# Fitting an antibody to an aromatic site on a histidine kinase

Tryptophan and phenylalanine offer a binder broad, greasy surfaces, while lysine, arginine and exposed backbone call for polar partners. This site, on a histidine kinase from the Terrabacteria group, has both kinds of chemistry. How can an antibody Fv cover the rings while satisfying the polar groups around them?

Target sequence: MSLFMYDMDELRSQVQEAFGDTEHYLVVVKHNNWQSDIIKLFINSLYYATDSSRQFIVYFSPKGIYEKELGTPLKSDFVLMPWHEIEELSLKPWWAHKVIRFLHLGKNMGYEVNFWGRVNKDNKANLANLVANNWRRDL

Starting Fv: VH: EVQLVQSGAEVKKPGASVKVSCKASGYTSPENFIYWVRQAPGQGLEWIGEIYLGDGSSNFNEKFKSRATLTVDTSTSTAYLELSSLRSEDTAVYYCARGFGMVYWGQGTLVTVSS VL: DIQMTQSPSSLSASVGDRVTITCKASQNIEIFLAWFQQKPGKAPKGLIRSASVLDSGVPSRFSGSGSGTDFTLTISSLQPEDFATYYCQQGGSDVLTFGQGTKVEIK

Folding the sequences together gives this model.
Amino acid sequence: MSLFMYDMDELRSQVQEAFGDTEHYLVVVKHNNWQSDIIKLFINSLYYATDSSRQFIVYFSPKGIYEKELGTPLKSDFVLMPWHEIEELSLKPWWAHKVIRFLHLGKNMGYEVNFWGRVNKDNKANLANLVANNWRRDL
Amino acid sequence: EVQLVQSGAEVKKPGASVKVSCKASGYTSPENFIYWVRQAPGQGLEWIGEIYLGDGSSNFNEKFKSRATLTVDTSTSTAYLELSSLRSEDTAVYYCARGFGMVYWGQGTLVTVSS
Amino acid sequence: DIQMTQSPSSLSASVGDRVTITCKASQNIEIFLAWFQQKPGKAPKGLIRSASVLDSGVPSRFSGSGSGTDFTLTISSLQPEDFATYYCQQGGSDVLTFGQGTKVEIK
């Protein structure tokens, strides 16, 4: 029950309603590089157990990256990080996993992109779309 | 308890193929990765590739890509490594591993390639 | 491919000693480094992920540090069960590579 706070159809419907497409969003675990030691311990001790409160819906648009935490009400607004505030965005391997790394207003950020689990089913295809379209930065 | 149980030792001639199995038991999710690593006698560890148990998608060390095939049977939680066109330098213990950073390892499968 | 170089290749130490093993990456791998322990005839065992995060059940005498290209595994007080070969592994590129190993032997 608590493992799936959202119906997958409801999640996709929310993204469709907010942005008009479901091909440019990811569900990610957000990492703040300011707290890298805590993030490391967090990943080891909490990743496989319970930490759904660190998951975000992130949508890549020509304006920037919109994000919303999954542990909040589904009707909460997305918060925009405009592209002019984002630097050095790149996709990095993390063993079989992927991390999107970037600077937001000088702070090191990481989005861990997982391909397993119910809420992550769109991530593999959508990540490929985003890489192929340069994160939609040049549209 | 997570356990990875591998198939038994194999003796092969050069040019043959070998198929090593790795069955995950205990509480496991089919949406995780199985990594494959080998260790030649007296040598270090060498990554071969990995496979996602959920849909069978895989990634390879380029050294093995033309000769290695990774497959999965999700109904039995079993991953397979097949290595073809065997050479004497393929003699090694072949391991499967899973978890972030390869936390859990199988017991290893010795493959001996000799004429 | 990212080359991982461990130092030393081997060392002799006594129970209770502080042991330090280093691992250098040929390219920046940020924190995407793991440490493994292997005893003769056994499979490797994970010790540390993401440079400094101990795997479940690993004794607190083990610690890892570093980022970028320079990494360290430390055993603060060597125990009899710690005599083994230790490997680092980078997970920050498409091709995963291991260090050549460091054998820790009884003095």
């Amino acid at each position: 029950m608590s493992l799936f706070m959202y119906d997958m159809d409801e999640l996709r419907s929310q993204v469709q309603e907010a942005f008009g497409d479901t091909e440019h969003y990811l569900v990610v675990v957000k990492h703040n590089n300011w707290q890298s030691d805590i993030i490391k311990l967090f990943i080891n001790s909490l990743y496989y157990a319970t930490d759904s409160s660190r998951q975000f819906i992130v949508y890549f648009s020509p304006k920037g990256i919109y994000e919303k935490e999954l542990g909040t009400p589904l009707k909460s607004d997305f918060v925009l990080m405009p592209w002019h505030e984002i630097e050095e965005l790149s996709l990095k391997p993390w063993w079989a996993h992927k991390v999107i790394r970037f600077l937001h207003l000088g702070k090191n950020m990481g989005y861990e992109v997982n391909f397993w689990g119910r809420v992550n089913k769109d991530n593999k295809a959508n990540l490929a779309n985003l890489v192929a379209n340069n994160w939609r930065r040049d549209l | 308890e997570v356990q990875l149980v591998q198939s038994g030792a194999e003796v092969k001639k050069p040019g043959a193929s070998v198929k090593v199995s790795c069955k995950a038991s205990g509480y496991t999710s089919p949406e995780n990765f199985i990594y494959w690593v080998r260790q030649a006698p007296g040598q270090g560890l060498e990554w071969i590739g990995e496979i996602y148990l959920g849909d069978g998608s895989s990634n390879f060390n380029e050294k093995f890509k033309s000769r290695a095939t990774l497959t999965v049977d999700t109904s039995t939680s079993t991953a397979y490594l097949e290595l073809s066109s065997l050479r004497s330098e393929d003699t090694a213990v072949y391991y499967c591993a899973r978890g972030f950073g390869m936390v859990y390892w199988g017991q290893g499968t010795l493959v001996t390639v000799s004429s | 491919d990212i080359q991982m170089t461990q130092s030393p290749s081997s060392l002799s130490a006594s129970v209770g000693d502080r042991v330090t093993i280093t691992c250098k990456a040929s390219q920046n791998i940020e924190i995407f480094l793991a440490w493994f322990q292997q005893k003769p005839g056994k499979a490797p065992k994970g010790l540390i992920r993401s440079a400094s995060v101990l795997d479940s059940g690993v004794p607190s005498r083990f610690s890892g540090s570093g980022s970028g290209t320079d990494f360290t595994l430390t055993i603060s007080s060597l125990q009899p069960e710690d005599f083994a070969t230790y490997y680092c592994q980078q997970g920050g590129s498409d091709v995963l590579t291991f260090g050549q190993g460091t054998k820790v032997e009884i003095k």

All structures here are computed, and so is every verdict on whether binding rises, falls or holds; nothing is measured. Numbering runs sequentially along each chain. Binder residues are labelled heavy or light, and unlabelled residues belong to the target. Each mutant is made from and compared with the working design, initially the starting Fv.

## Mutant 1

Heavy Ser57 hydrogen-bonds to Lys124, and light Gln89 to Trp95. What do heavy S57D and light Q89V do?

Prediction: The modelled interaction gets weaker, and the mutant cannot be placed reliably. Aspartate should suit a lysine, so valine's inability to hydrogen-bond is the likelier cause.

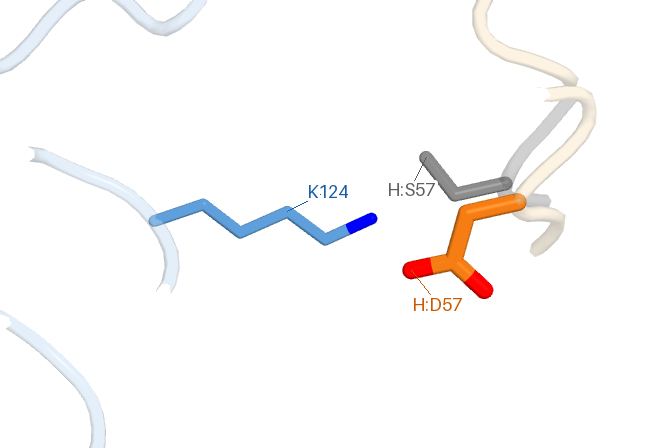
Heavy S57D near Lys124, overlaid on the earlier pose, with the old side chain gray, the new one orange and target residues blue. The close-ups each come from a single predicted structure, whose polar contacts are dashed; the description keeps to bonds found in a majority of the models.

## Mutant 2

Light Leu54 has no regular partner, and light Ser93 grazes Pro93. How do light L54Y and S93P fare?

Prediction: Predicted affinity is lower, with no dependable pose. Such sparse contacts explain little, though proline may distort light CDR3.

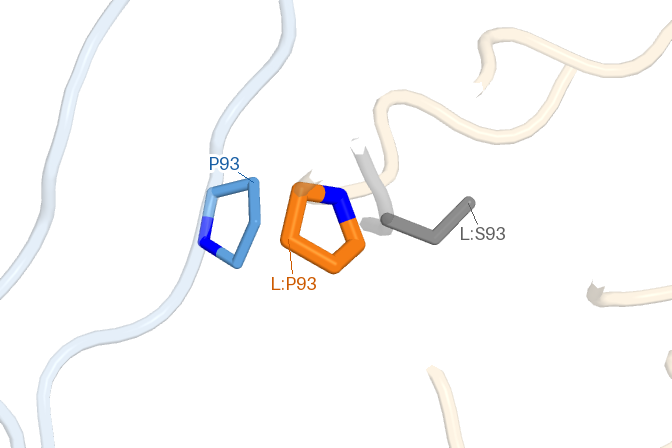
Light S93P beside Pro93, overlaid on the earlier pose.

## Mutant 3

Light Leu33 brushes Trp95, while light Asp94 forms a salt bridge with Lys98. What follows from light L33M and D94P?

Prediction: The pair is predicted to destabilize the complex, leaving its geometry uncertain. Proline removes a charge and restricts the backbone, and either could matter.

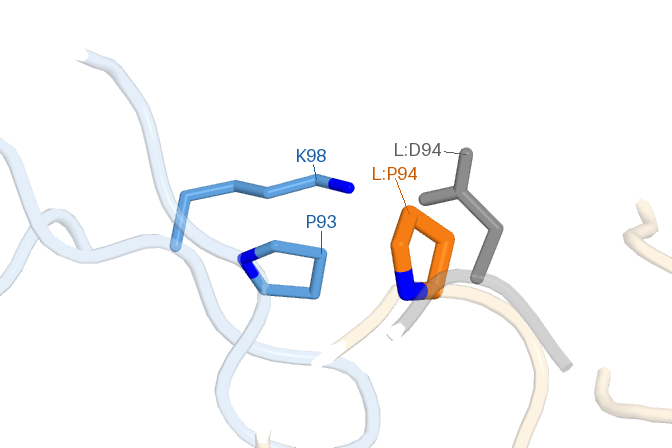
Light D94P with Pro93 and Lys98, overlaid on the earlier pose.

## Mutant 4

Heavy Glu31 rests against Trp116. Heavy Tyr35 contacts Trp95 and Ala96, hydrogen-bonding to the latter's backbone. What about heavy E31G and Y35F?

Prediction: Modelled binding weakens, and no trustworthy pose emerges. Phenylalanine lacks the hydroxyl for that bond, and glycine has no side chain to offer Trp116.

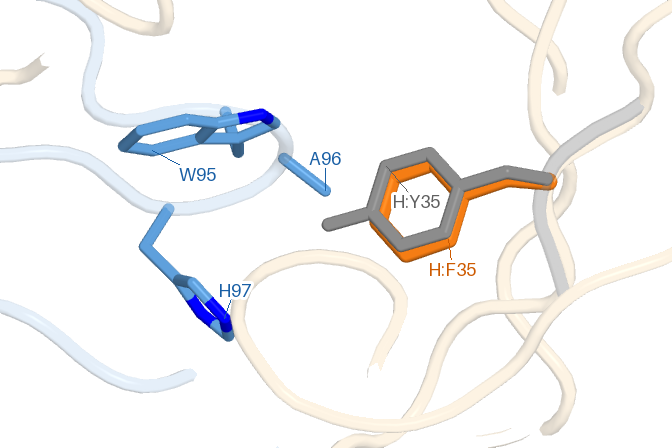
Heavy Y35F with Trp95, Ala96 and His97, overlaid on the earlier pose.

## Mutant 5

Light Ser52 skims Lys40, and light Gly91 shares a backbone-to-backbone hydrogen bond with Trp95. What happens with light S52K and G91M?

Prediction: These mutations are predicted to weaken binding, and the new contacts are unresolved. Methionine may crowd Trp95, while the added lysine may repel Lys40.

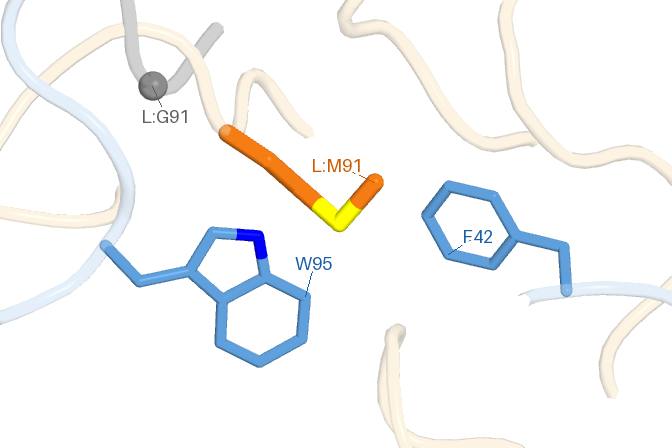
Light G91M with Phe42 and Trp95.

## Mutant 6

Heavy Gly99 makes no lasting contact, and light Ile31 leans on Lys40. What is the effect of heavy G99I and light I31V?

Prediction: Predicted affinity drops, without a credible pose. Isoleucine may strain heavy CDR3, or the shorter valine may lose packing.

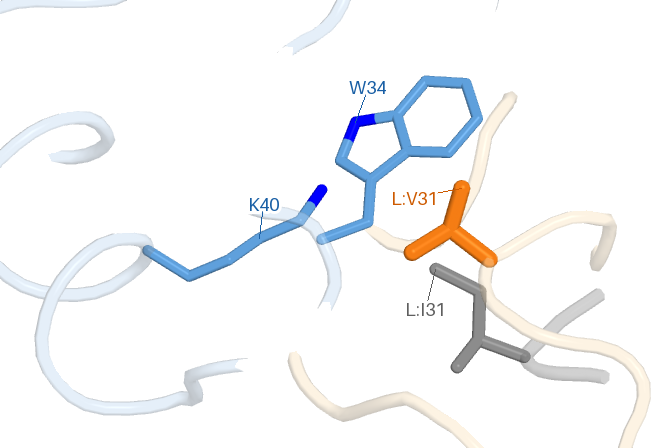
Light I31V with Trp34 and Lys40.

## Mutant 7

Heavy Glu31 meets Trp116, heavy Ser57 bonds to Lys124, and heavy Phe100 lies against His97. How do heavy E31D, S57L and F100P perform?

Prediction: The modelled interaction is weaker and its arrangement unclear. Losing both an aromatic ring and a polar partner for Lys124 could account for this.

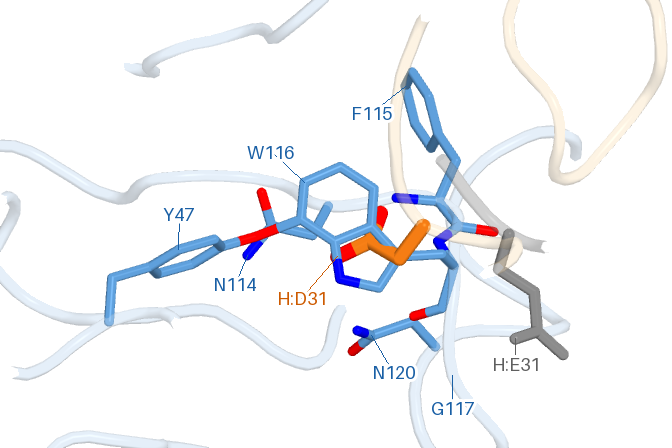
Heavy E31D near Phe115, Trp116 and Gly117, overlaid on the earlier pose.

## Mutant 8

Heavy Phe33 touches Ala96, His97 and Trp116, and light Ala34 touches Trp95. What comes of heavy F33Y and light A34V?

Prediction: Together they are predicted to stabilize the complex, and this becomes the working design. Both positions keep their partners, while light Phe32 gains Trp95 and light Val53 gains Ile43. Slightly larger side chains probably fill the interface better, though their separate contributions are unknown.

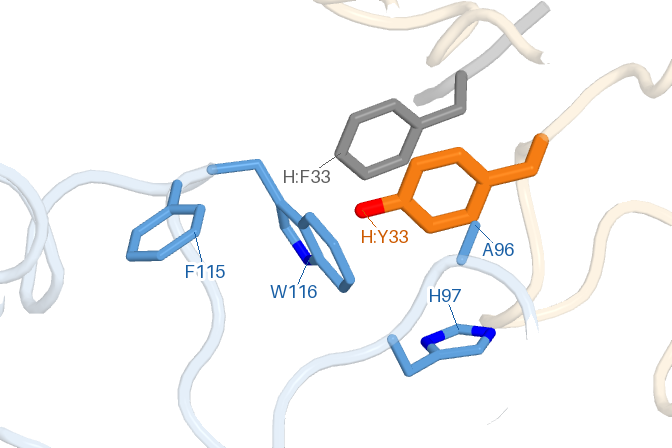
Heavy F33Y among Ala96, His97, Phe115 and Trp116.

## Mutant 9

Light Glu30 pairs with Arg101, and light Ser50 sits against Phe42. What do light E30S and S50I change?

Prediction: Predicted affinity is far lower, and the pose is undetermined. Serine gives up the salt bridge, and isoleucine may be too bulky beside Phe42.

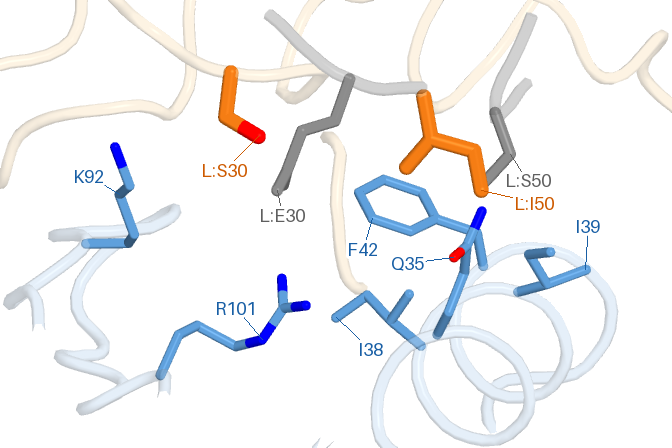
Light S50I and E30S near Gln35, Ile39, Phe42 and Arg101.

## Mutant 10

Heavy Pro30 grazes Trp116, and heavy Tyr52 presses against it. What results from heavy P30K and Y52W?

Prediction: The modelled interaction gets much weaker, with no reliable placement. The larger ring may not fit, or replacing proline may loosen heavy CDR1.

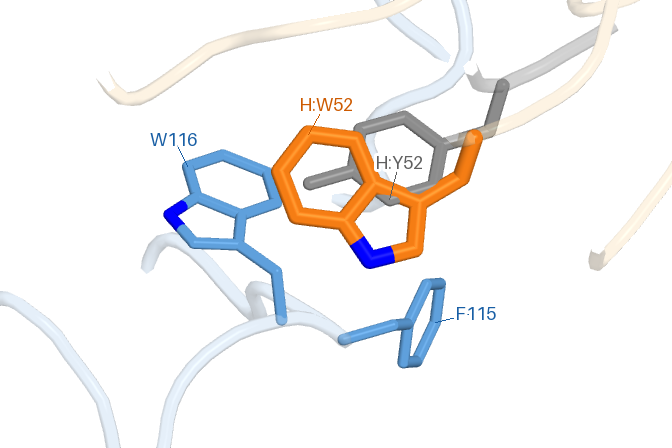
Heavy Y52W beside Phe115 and Trp116.

## Mutant 11

Heavy Tyr52 contacts Trp116, heavy Gly54 has no consistent partner, and heavy Ser57 now only brushes Lys124. What about heavy Y52N, G54D and S57D?

Prediction: The trio is predicted to strengthen binding and is carried forward. Heavy Asn52 hydrogen-bonds to the Phe115 backbone. Heavy Asp54 contacts Trp116 and bonds to the Gly117 backbone, heavy Asp57 forms a salt bridge with Lys124, and light Asp94 gains Pro93.

Short polar side chains seem to suit this loop's backbone and the nearby positive charge. Heavy S57D also appears in mutant 1, which adds to the suspicion on light Q89V there.

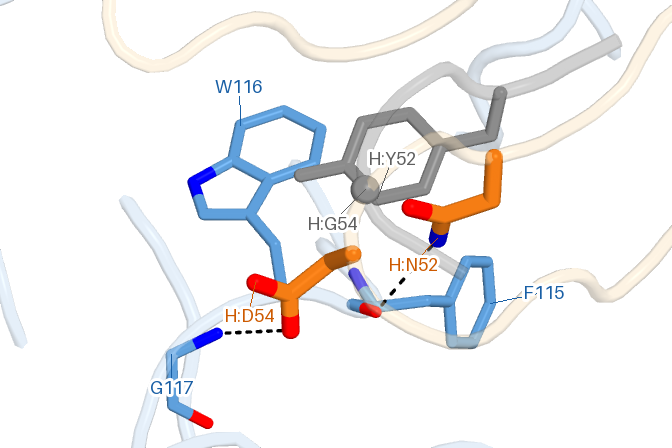
Heavy Y52N and G54D along Phe115, Trp116 and Gly117.

## Mutant 12

Heavy Glu31 now reaches His97 and Trp116, and heavy Glu50 abuts Ala96. How do heavy E31D and E50F fare?

Prediction: Predicted affinity is higher, making this the working design. Heavy Asp31 keeps only His97, heavy Pro30 loses Trp116, and heavy Phe50 contacts Ala96. Added contacts do not explain the gain; a nonpolar ring may simply suit alanine's methyl group better than a carboxylate does.

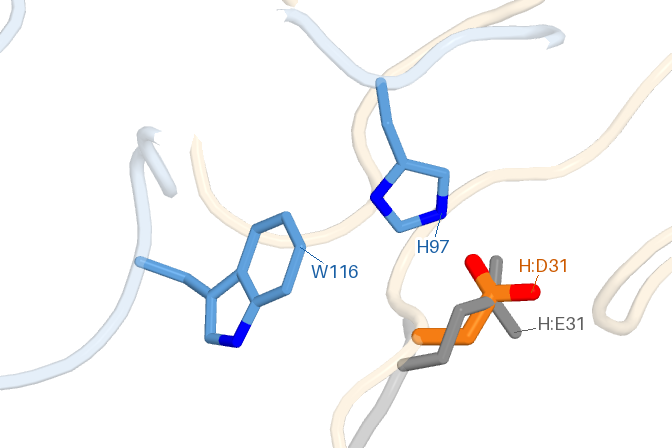
Heavy E31D beside His97 and Trp116.

## Mutant 13

Heavy Tyr35 and light Gly91 hydrogen-bond to the backbone at Ala96 and Trp95 respectively, and light Ser50 adjoins Phe42. What follows from heavy Y35V with light S50Y and G91T?

Prediction: They are predicted to destabilize the complex severely, and no convincing pose remains. Valine cannot replace the tyrosine's bond, and both light mutations may cause crowding. This echoes mutants 4, 5 and 9, though none isolates these positions.

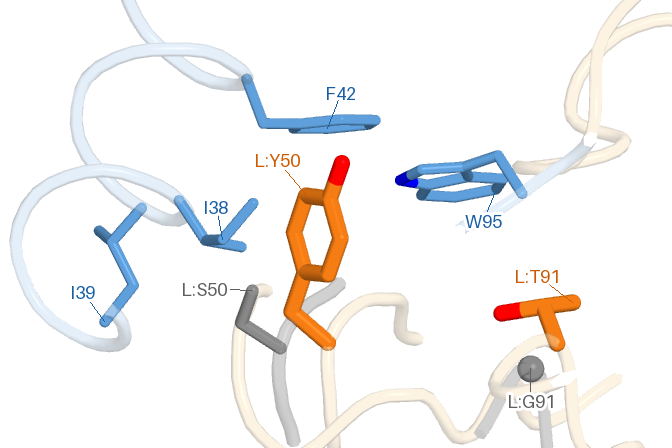
Light S50Y and G91T with Ile38, Ile39, Phe42 and Trp95.

## Mutant 14

Heavy Tyr33 contacts Ala96, His97 and Trp116, while heavy Asp55 skims Phe115. What do heavy Y33F and D55S do?

Prediction: Modelled binding is far weaker. Heavy Phe33 keeps all three partners and heavy Ser55 grazes Trp116, but heavy Asn32 and heavy Asp54 lose Trp116, and heavy Asn52 loses its bond to Phe115. The missing hydroxyl or carboxylate may help position these loops.

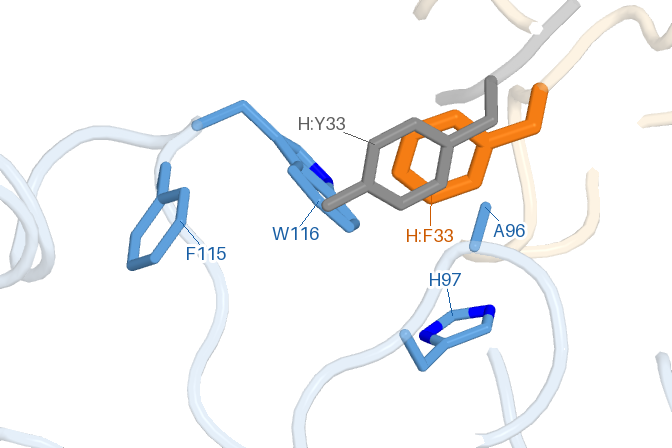
Heavy Y33F among Ala96, His97, Phe115 and Trp116.

## Mutant 15

Heavy Phe100 nestles among Leu41, Phe42, Tyr48, Trp94 and His97, and light Leu96 touches Trp95. What happens with heavy F100Y and light L96I?

Prediction: Predicted affinity is essentially unchanged, so the working design stays. Heavy Tyr100 trades the Tyr48 contact for a hydrogen bond to Glu112, and light Ile96 retains Trp95. These conservative swaps appear to preserve most of the packing.

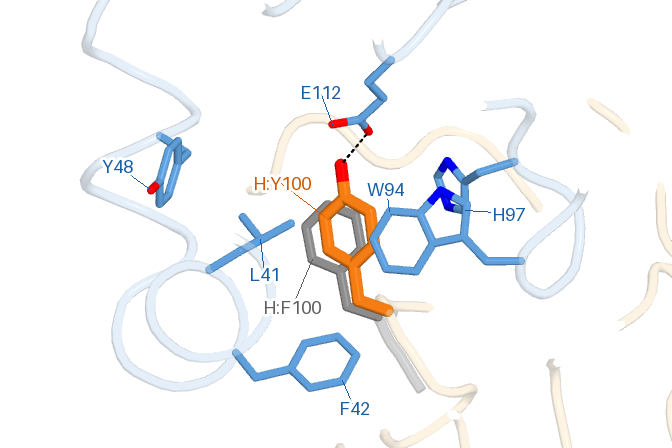
Heavy F100Y with Leu41, Phe42, Tyr48, Trp94, His97 and Glu112.

## Mutant 16

Heavy Phe50 covers Ala96, and heavy Asp57 pairs with Lys124. What is the effect of heavy F50V and D57Y?

Prediction: The pair is predicted to weaken binding greatly, and the pose moves. Heavy Val50 has no stable contact, and heavy Tyr57 merely brushes Phe115. Heavy Asn32 loses Trp116, while heavy Tyr35 and heavy Asn52 lose their bonds to the target backbone. Removing both ring and salt bridge probably unseats the heavy chain.

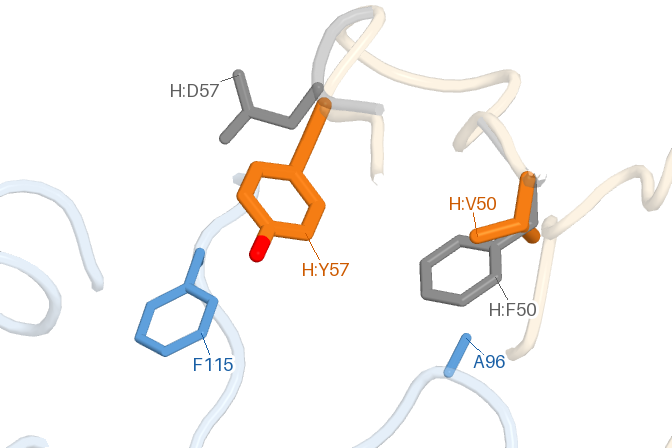
Heavy D57Y and F50V near Ala96 and Phe115, with the old binder overlaid on the new pose.

## What the target wants

The best design is mutant 12, with a confidently modelled interface and far higher predicted affinity than the start. It carries heavy E31D, F33Y, E50F, Y52N, G54D and S57D, plus light A34V.

Final Fv: VH: EVQLVQSGAEVKKPGASVKVSCKASGYTSPDNYIYWVRQAPGQGLEWIGFINLDDGDSNFNEKFKSRATLTVDTSTSTAYLELSSLRSEDTAVYYCARGFGMVYWGQGTLVTVSS VL: DIQMTQSPSSLSASVGDRVTITCKASQNIEIFLVWFQQKPGKAPKGLIRSASVLDSGVPSRFSGSGSGTDFTLTISSLQPEDFATYYCQQGGSDVLTFGQGTKVEIK

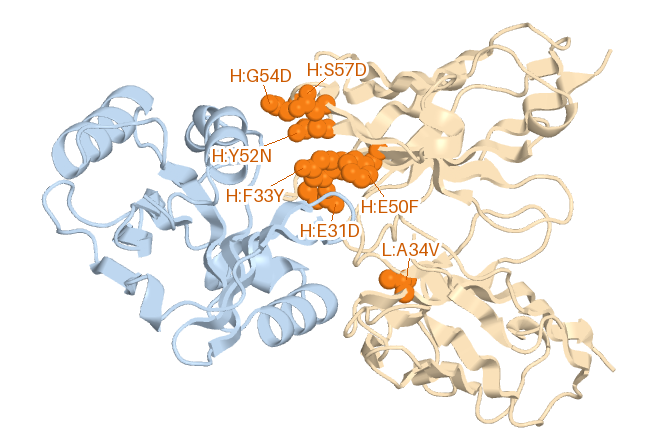
The final complex, with the target pale blue, the binder pale orange and side chains that differ from the start as orange spheres.

Because the mutations come in groups, single-position preferences are inferences. The predictions favor enclosing Trp95 and Ala96 with nonpolar surface from light Phe32, light Val34, light Leu96 and heavy Phe50, secured by hydrogen bonds from heavy Tyr35, light Gln89 and light Gly91. They favor tyrosine at heavy 33, beside His97 and Trp116, and phenylalanine or tyrosine at heavy 100, near Phe42 and Trp94.

Around that core, they favor short polar residues at heavy 52 and 54 for the Phe115–Gly117 loop, aspartate retained at heavy 55, and acids at heavy 57 and light 30 facing Lys124 and Arg101. They disfavor bulk at light 50 and 91, tryptophan at heavy 52, new prolines in either CDR3, and removing the core hydrogen bonds or those salt bridges.